Swaps in a minibinder against a DUF192 protein

The target is a DUF192 domain-containing protein from unclassified Oceanospirillaceae.

Target sequence: MQQATIVFDTEQKISIVITETFKERNRGLFTLAKLQPGQGLLITPCRSVHSFGMAYAIDLLYLNKQLQVVKIISNMLPNRMSLALRGYSTLELLSGEAQRLGIGLGSQGKLLINSYIDRSER

Starting binder sequence: MTEEQREFALEGLRQTLEELQQEDEDKSEVIAEVRKAIREAKKKDSSKEKVAKRIRKAISAIAEMFAEEGYPKEEYENVGQLLLSPLKND

Computed backbone of the complex, before any changes:
């Protein structure tokens, strides 16, 4: 998994890990410690999610290729499923985080420092 | 087909229908395929094969529609596989 920061609009920063392999995409949050405030998992590509086997609720945001929020499931309980036909990726946050950070439909995200940090490691 | 399997498929199809109905353009043909799948899945005496066939038709129509906008068809086939997953265990 790759570490990055996603910023929405001008101020809402979230520390994320990004999936890179089929195993990581299939395992989702099961490969990580429980999410904390200000942390998230970006699953890409991903247009559908289930929460079977989860122990806690999440906020699920579907992003298009431009990192715009096109669908939000607030407080997605365990044992649910969702999909977004125009979604390209999912950003999974601890339940309540989208509201706390003021992230809603149409919010524009941007990945930060990913390319500059990645240059130092090439 | 179990009630949990039926509920899972219906929940996914209803979300699909809701999103298609929010499109600004007329999607009546694709919506009709999704509605047929929902109707088949609601039938108490329907077979898993009939429900799966309707889901495949609906997903094919959706994949074709989004392919015209440049979306990869295989990513919609993955949505189809999620919807079909409760029907594959028999």
């Amino acid at each position: 998994m790759q570490q990055a920061t996603i910023v929405f609009d001008t101020e809402q920063k979230i520390s994320i890990v990004i999936t890179e392999t089929f195993k990581e995409r299939n395992r989702g949050l099961f490969t990580l410690a429980k999410l904390q405030p200000g942390q998230g998992l970006l699953i890409t590509p991903c247009r559908s999610v289930h929460s079977f086997g989860m122990a806690y609720a999440i906020d699920l945001l579907y992003l298009n290729k431009q990192l715009q929020v096109v669908k939000i499931i607030s407080n997605m309980l365990p044992n649910r499923m969702s999909l977004a036909l125009r979604g390209y990726s999912t950003l999974e946050l601890l339940s309540g985080e989208a509201q706390r950070l003021g992230i809603g439909l149409g919010s524009q995200g941007k990945l930060l420092i990913n390319s500059y940090i990645d240059r130092s490691e090439r | 087909m179990t009630e949990e399997q039926r509920e899972f498929a219906l929940e996914g199809l209803r979300q699909t229908l809701e999103e298609l109905q929010q499109e600004d353009e007329d999607k009546s043909e694709v919506i009709a395929e999704v509605r047929k799948a929902i109707r088949e899945a609601k039938k108490k005496d329907s077979s898993k094969e009939k429900v799966a066939k309707r889901i495949r038709k609906a997903i094919s129509a959706i994949a074709e529609m989004f392919a015209e906008e440049g979306y990869p068809k295989e990513e919609y086939e993955n949505v189809g596989q999620l919807l079909l997953s409760p029907l594959k265990n028999d």

All structures and binding effects here are predictions from computer-modelled interfaces, not measurements.

1. The binder's Phe66, in helix 3, rests against the target's Leu85 and Arg86. Does Phe66Ile reduce predicted binding? Prediction: yes, sharply, so the starting design stays. Ile66 only grazes those two residues. A shorter, branched side chain probably cannot span the gap that the flat ring fills.

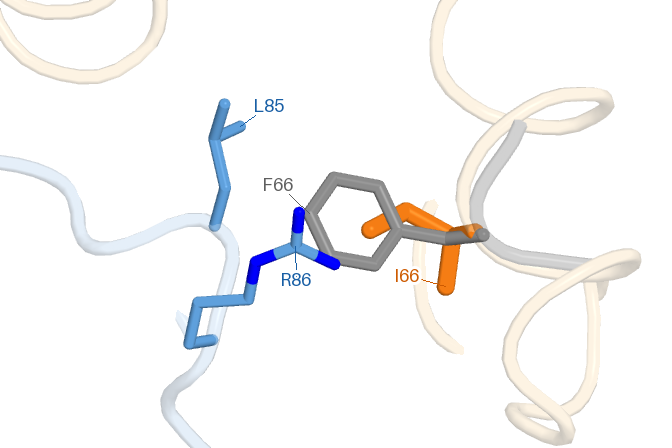
Phe66Ile beside target Leu85 and Arg86, with the old side chain gray, the new one orange and target residues blue. Throughout, dashed lines are the polar contacts of just the one model drawn; some don't hold up in repeat predictions, and the text doesn't count them.

2. The binder's Glu19, in helix 1, forms a salt bridge with target Lys71, lies along Leu83, Ala84 and Leu85, and hydrogen-bonds to the Leu85 backbone. Binder Leu20 touches target Leu85, and binder Val79 touches target Arg47. Is the Glu19Leu/Leu20Val/Val79Gln mutant worse than the starting design? Prediction: yes, it is worse. The binder docks differently, with Leu19 against target Met81 to Leu83 and the other new side chains hardly engaged. Losing the glutamate's polar bonds may contribute, but the swaps cannot be separated.

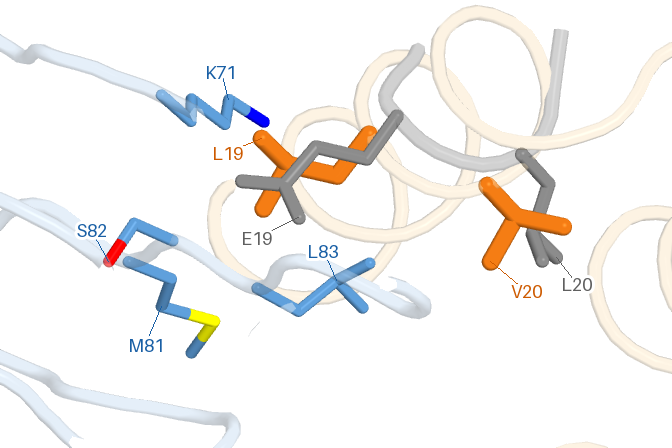
Glu19Leu and Leu20Val near target Lys71 and Met81 to Leu83, with the old binder overlaid on the new pose.

3. The binder's Gly12, in helix 1, just brushes target Met81 and Leu83, while its Glu74 and Ser85 make no lasting contact. How does Gly12Ile/Glu74Asp/Ser85Leu change affinity? Prediction: it probably raises it, and this mutant becomes the best design so far. Ile12 covers target Met81, Ser82 and Leu83, the binder's new Leu85 meets target His50 and Phe52, and Asp74 stays unengaged. Extra buried nonpolar surface is the likely benefit, though no single swap can be credited.

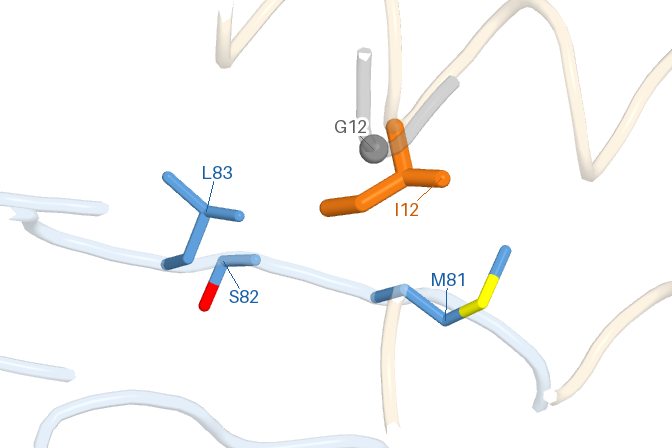
Gly12Ile beside target Met81, Ser82 and Leu83.

4. The binder's Asn78, in helix 4, hydrogen-bonds through its backbone to target Ser48. True or false: with Asn78Asp, the binder no longer binds as well as the best design so far. Prediction: false; it binds better, and the swap is kept. Asp78 retains that bond, nestles against target Arg47, and adds hydrogen bonds to the Ser48 side chain and the backbone of both residues. A carboxylate is a strong acceptor, which probably suits the donors gathered here.

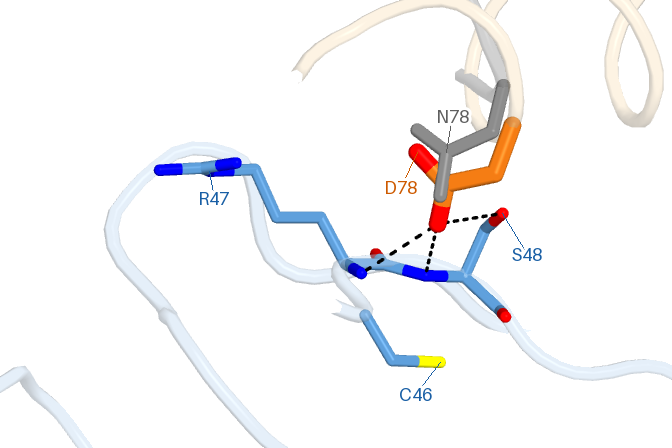
Asn78Asp beside target Cys46, Arg47 and Ser48.

5. The binder's Gln15, in helix 1, hydrogen-bonds to the backbone of target Met81. If we introduce Gln15Glu, does binding go down? Prediction: no, it holds about steady, and Gln15 stays. Glu15 gives up that bond for one to the target's Leu83 backbone and a salt bridge with its Lys71, while binder Glu11 pairs with target Arg80. The gains may simply be offset by the lost bond and the cost of pulling charges out of water.

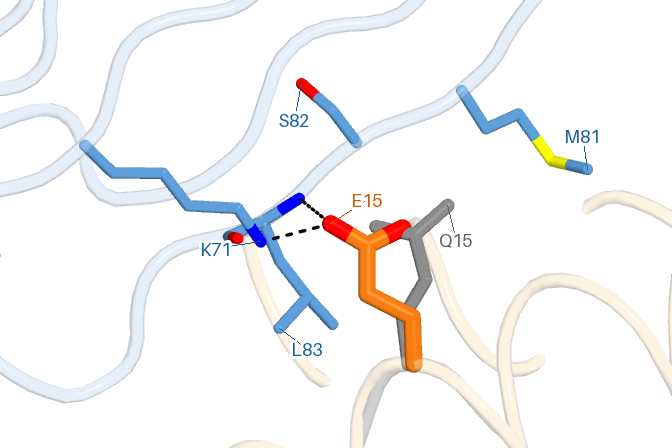
Gln15Glu beside target Lys71 and Met81 to Leu83.

6. The binder's Pro72 sits in the loop before helix 4, without steady contact with the target. Does Pro72Glu reduce binding? Prediction: no, it increases it, and the swap is carried forward. Glu72 makes no steady contact either, but other residues adjust. Binder Phe66 trades target Arg86 for Arg47, and binder Gln15 gains a bond to the target's Leu83 backbone. The binder's Glu75 loses its salt bridge with target Arg47, and its Tyr76 stops leaning on that arginine. These changes do not clearly explain the gain; removing proline may let the loop settle differently.

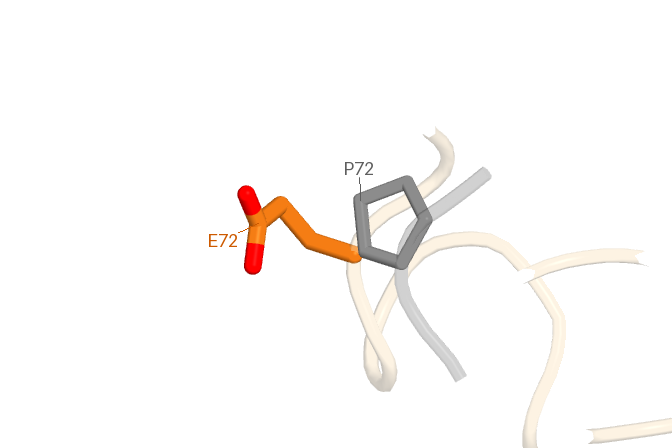
Pro72Glu, with no target residue near enough to be drawn.

7. Binder Ile12 covers target Met81 to Leu83, binder Glu23 forms a salt bridge with target Arg86, and binder Asp78 sits against target Cys46 to Ser48 in a web of hydrogen bonds. Is the Ile12Trp/Glu23Asp/Asp78Met mutant worse than the best design so far? Prediction: yes, far worse, and it is set aside. No reliable binding arrangement emerges, so its contacts cannot be read. Methionine cannot reproduce the aspartate's bonds, but tryptophan's bulk or the shorter acid at 23 could also matter.

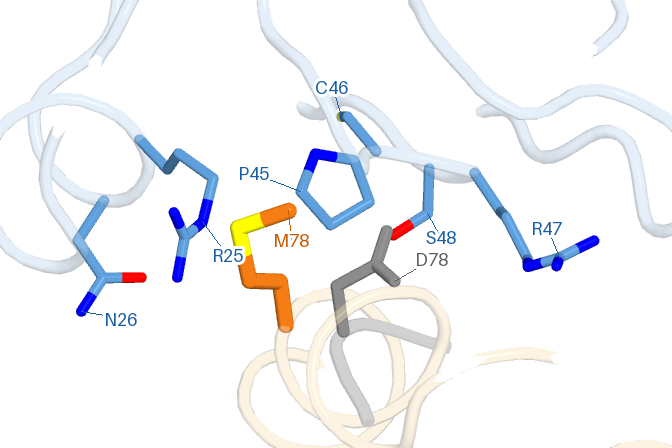
Asp78Met overlaid on the earlier design's pose, near target Arg25, Asn26 and Pro45 to Ser48.

8. Binder Glu19 pairs with target Lys71, binder Glu23 pairs with target Arg86, and binder Leu85 touches target His50 and Phe52. How does Glu19Met/Glu23Arg/Leu85Ala change affinity? Prediction: it probably lowers it greatly, so none of these swaps is kept. The model cannot place this mutant with confidence. Together the swaps remove acidic partners, bring a positive charge toward target Arg86 and shrink a nonpolar contact, any of which might hurt.

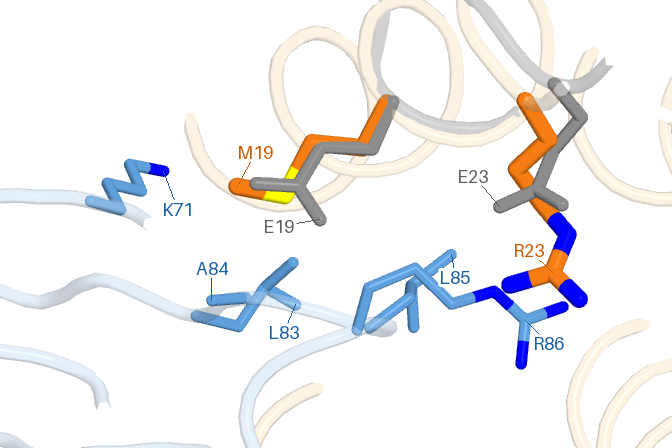
Glu19Met and Glu23Arg overlaid on the earlier design's pose, near target Lys71 and Leu83 to Arg86.

9. The binder's Phe8, in helix 1, lies against target Phe52 and Met81. True or false: with Phe8Lys, the binder no longer binds as well as the best design so far. Prediction: false; it binds about as well, and Phe8 is retained. Lys8 leaves Phe52 but still touches Met81 and hydrogen-bonds to the backbone of target Asn79, despite nearing the positive Arg80. The lysine's hydrocarbon stem and new bond may make up for the ring.

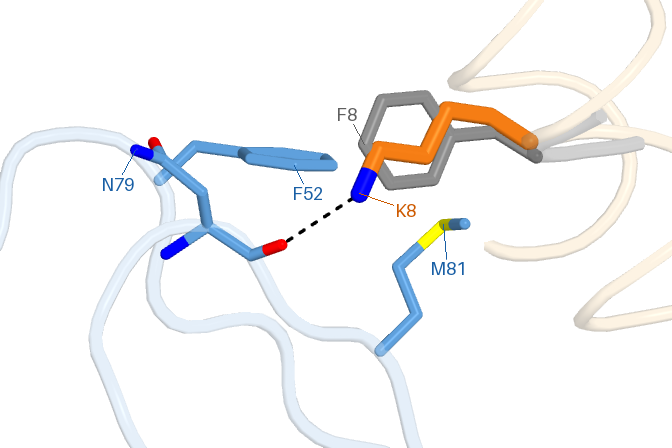
Phe8Lys beside target Phe52, Asn79 and Met81.

10. Binder Glu19 lies along target Leu83 to Leu85, bonding to Lys71 and the Leu85 backbone. If we introduce Glu19Met alone, does binding go down? Prediction: yes, it drops steeply, so Glu19 stays. Met19 touches the same stretch but makes neither polar bond, and binder Gln15, Glu23 and Leu82 each lose a contact. Nonpolar contact apparently cannot replace the carboxylate. This swap could by itself account for the large loss in mutant 8.

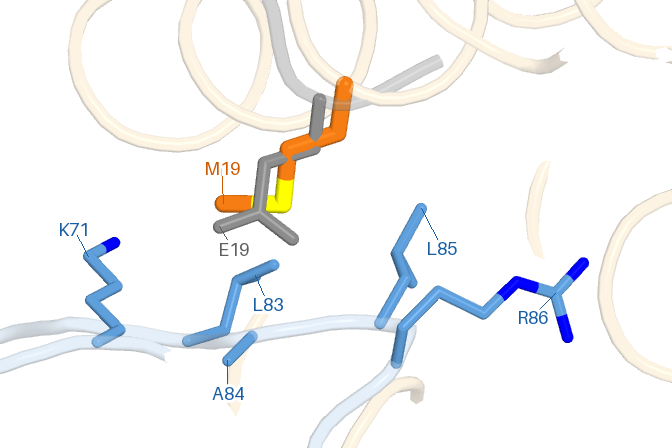
Glu19Met beside target Lys71 and Leu83 to Arg86.

11. Binder Phe8 touches target Phe52 and Met81, binder Ile12 covers target Met81 to Leu83, and binder Asp78 bonds to target Arg47 and Ser48. Does Phe8His/Ile12Phe/Asp78Gly reduce binding? Prediction: yes, by a wide margin, and the mutant is dropped. The binder shifts on the target. His8 hydrogen-bonds to target Asn79 and Arg80, Phe12 covers the same residues as isoleucine did, and Gly78 scarcely reaches Ser48. The missing aspartate bonds are the leading suspect, though this combination cannot prove it.

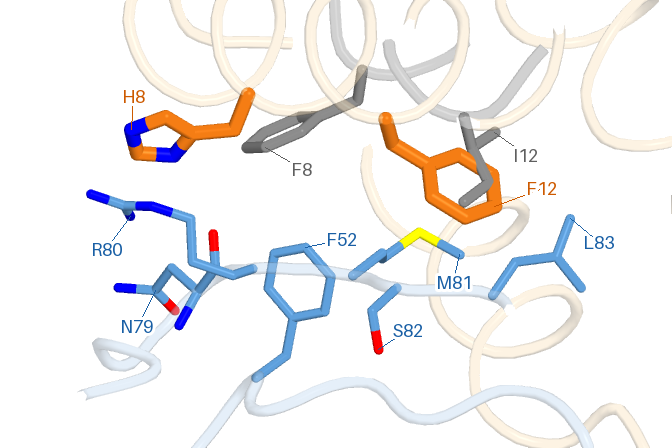
Ile12Phe and Phe8His beside target Phe52 and Asn79 to Leu83.

12. Binder Phe66 now rests against target Arg47 and Leu85. Is the Phe66Thr mutant worse than the best design so far? Prediction: yes, it is worse, so the ring stays. Thr66 only skims Arg47, and binder Glu23 and Glu69 both lose their salt bridges to target Arg86. As with isoleucine, a short, branched side chain seems unable to fill this space.

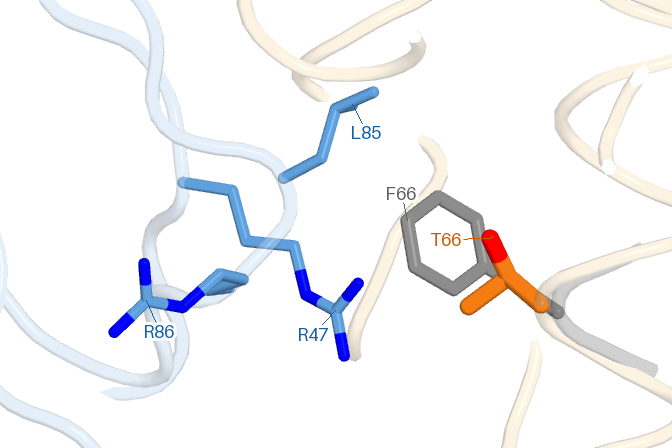
Phe66Thr beside target Arg47, Leu85 and Arg86.

13. Binder Asp78 fits against target Cys46 and Arg47 and hydrogen-bonds to Arg47 and Ser48. How does Asp78Ser change affinity? Prediction: it probably lowers it, so Asp78 stays. Ser78 keeps much of the hydrogen bonding but loses the bond to the Ser48 backbone and the close fit against Cys46 and Arg47. A small, neutral hydroxyl appears to be only a partial substitute for the carboxylate.

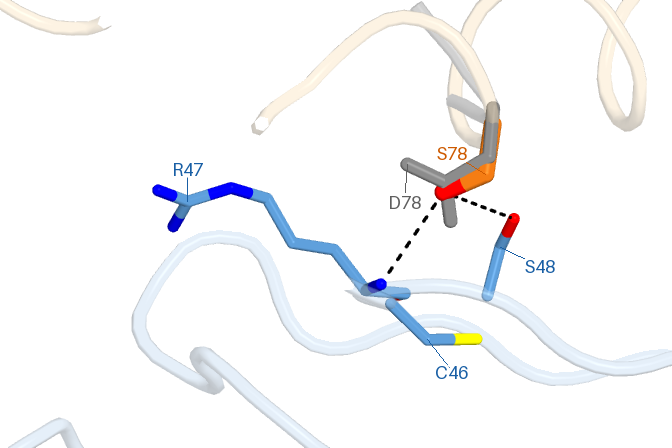
Asp78Ser beside target Cys46, Arg47 and Ser48.

14. The binder's Glu23, in the loop after helix 1, leans on target Arg86 and forms a salt bridge with it. True or false: with Glu23Gln, the binder no longer binds as well as the best design so far. Prediction: false; it binds about equally, and the swap is not adopted. Gln23 still touches Arg86, but the salt bridges to it from binder positions 23 and 69 disappear. Binder Lys27 also no longer sits near that like charge. The relief may offset the loss, or the bridges may be worth little.

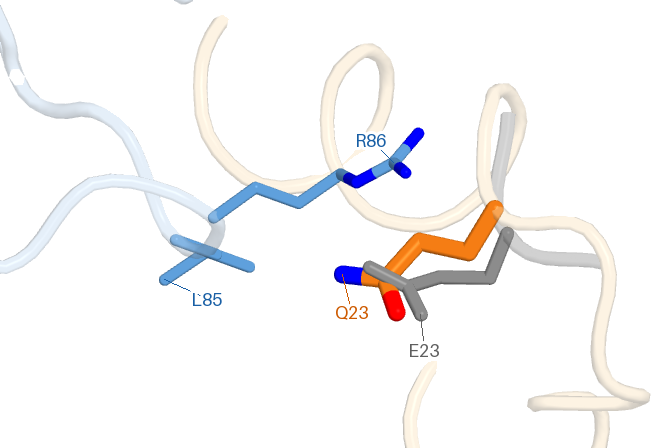
Glu23Gln beside target Leu85 and Arg86.

15. Binder Glu19 links target Lys71 with the Leu83 to Leu85 stretch. If we introduce Glu19Phe, does binding go down? Prediction: yes, it drops, and the glutamate is kept. Phe19 makes neither polar bond but lies against all of those residues, while binder Gln15 gains a hydrogen bond to target Lys71 and contact with Leu83. That partial compensation may be why the loss is smaller than with methionine.

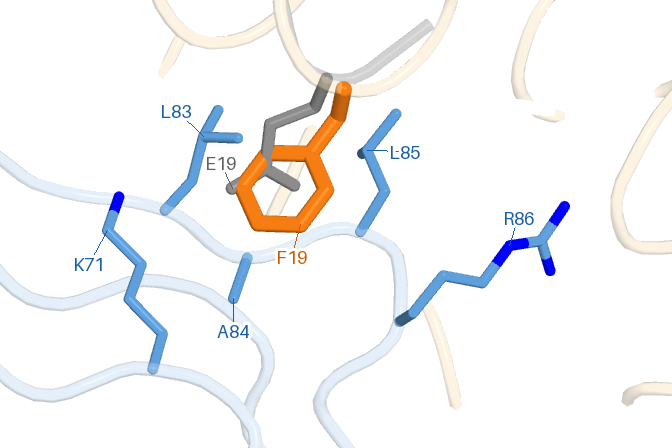
Glu19Phe beside target Lys71 and Leu83 to Arg86.

16. Binder Glu19 and Glu23 pair with target Lys71 and Arg86 respectively, while binder Glu77, in helix 4, just grazes target Phe22. Does Glu19Ile/Glu23Gln/Glu77Val reduce binding? Prediction: yes, severely, and the best design so far stands. The modelled pose is too uncertain to interpret. Glu23Gln was about neutral alone, so suspicion falls mainly on losing Glu19, although Glu77Val may contribute.

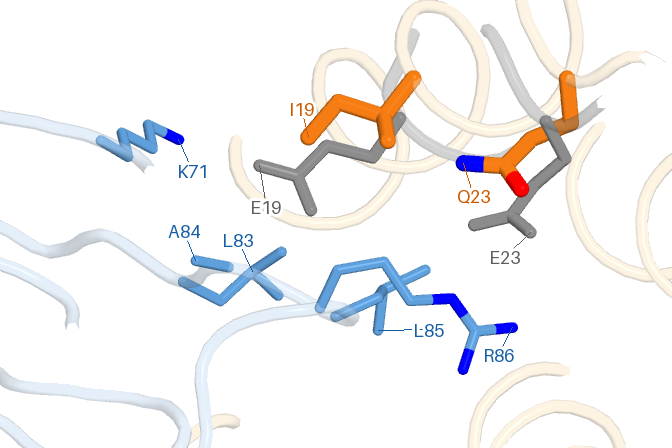
Glu19Ile and Glu23Gln overlaid on the earlier design's pose, near target Lys71 and Leu83 to Arg86.

17. Binder Asp78 offers its carboxylate to target Arg47 and Ser48. Is the Asp78Leu mutant worse than the best design so far? Prediction: yes, far worse, so the aspartate remains. Leu78 makes no lasting contact, binder Tyr71 parts from target Tyr88, and binder Val79 parts from target Leu85. Leucine branches like aspartate but its side chain cannot hydrogen-bond, suggesting that polarity matters more here than shape.

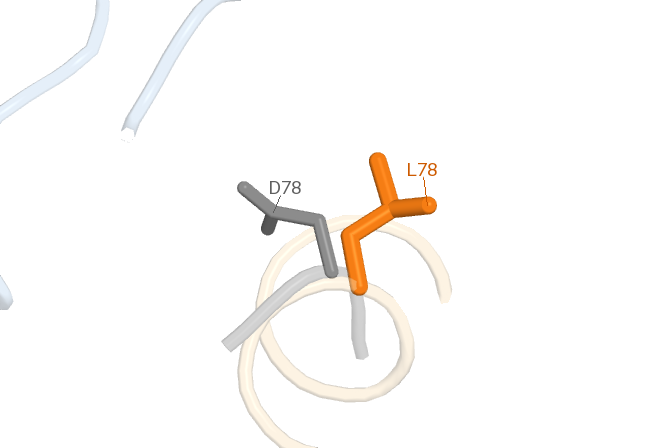
Asp78Leu, with the old binder overlaid on the new pose and no target residue near enough to be drawn.

18. The binder's Glu75, in the loop before helix 4, touches target Pro45, hydrogen-bonds to Tyr88 and forms a salt bridge with Lys65; its own backbone bonds to target Arg47. How does Glu75Lys change affinity? Prediction: it probably lowers it, and Glu75 stays. Lys75 keeps only the backbone bond. The reversed charge is likely repelled by Lys65, which would cost the side chain its other contacts too.

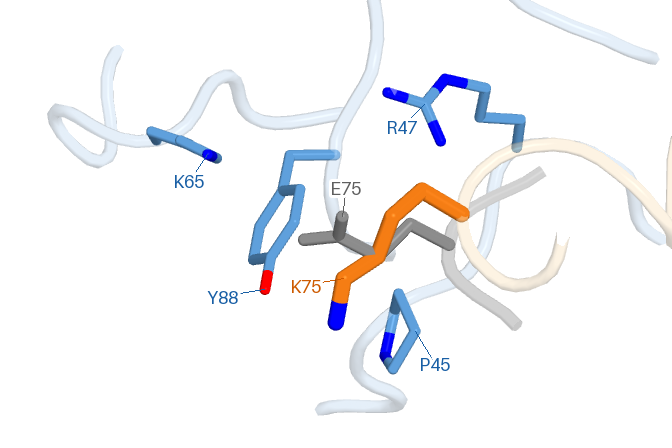
Glu75Lys beside target Pro45, Arg47, Lys65 and Tyr88.

19. Binder Glu19 bonds to target Lys71 and the Leu85 backbone while lying along Leu83 to Leu85. True or false: with Glu19Leu alone, the binder no longer binds as well as the best design so far. Prediction: true, it binds much less well, and the swap is discarded. Leu19 touches only Leu83, and binder Gln15, Glu23 and Tyr71 also lose contacts. As with methionine and phenylalanine, the missing carboxylate is the likely cause.

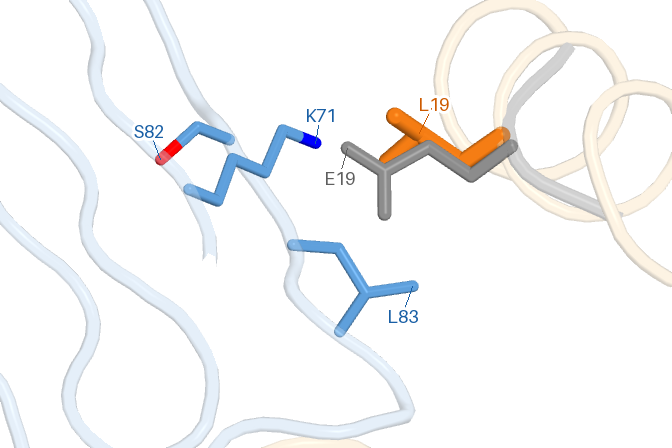
Glu19Leu near target Lys71, Ser82 and Leu83, with the old binder overlaid on the new pose.

The best design overall is mutant 6, carrying Gly12Ile/Pro72Glu/Glu74Asp/Asn78Asp/Ser85Leu. Its interface is modelled with confidence, and it is predicted to bind far better than the starting design.

Final binder sequence: MTEEQREFALEILRQTLEELQQEDEDKSEVIAEVRKAIREAKKKDSSKEKVAKRIRKAISAIAEMFAEEGYEKDEYEDVGQLLLLPLKND

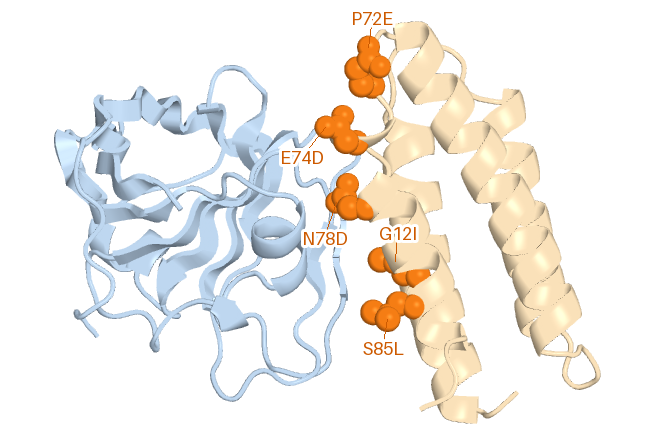
The whole final complex, with the target pale blue, the binder pale orange and side chains that differ from the start as orange spheres.

Against this target, the predictions favor well-placed acids. The binder's Glu19 joins target Lys71 to the Leu85 backbone, its Asp78 accepts hydrogen bonds from target Arg47 and Ser48, and its Glu75 reaches target Lys65 and Tyr88. They also favor a large ring at binder position 66, against target Arg47 and Leu85. Nonpolar side chains at binder positions 12 and 85 appear to suit the target's Met81 to Leu83 strand and its His50 and Phe52, though they were introduced only together. Glutamate is preferred to proline at binder position 72, apparently indirectly.

Binder positions 8, 15 and 23 are more forgiving, accepting lysine, glutamate and glutamine respectively with little predicted change. The swaps to avoid are nonpolar side chains at 19 or 78, serine in place of Asp78, short, branched side chains at 66, and a positive charge at 75.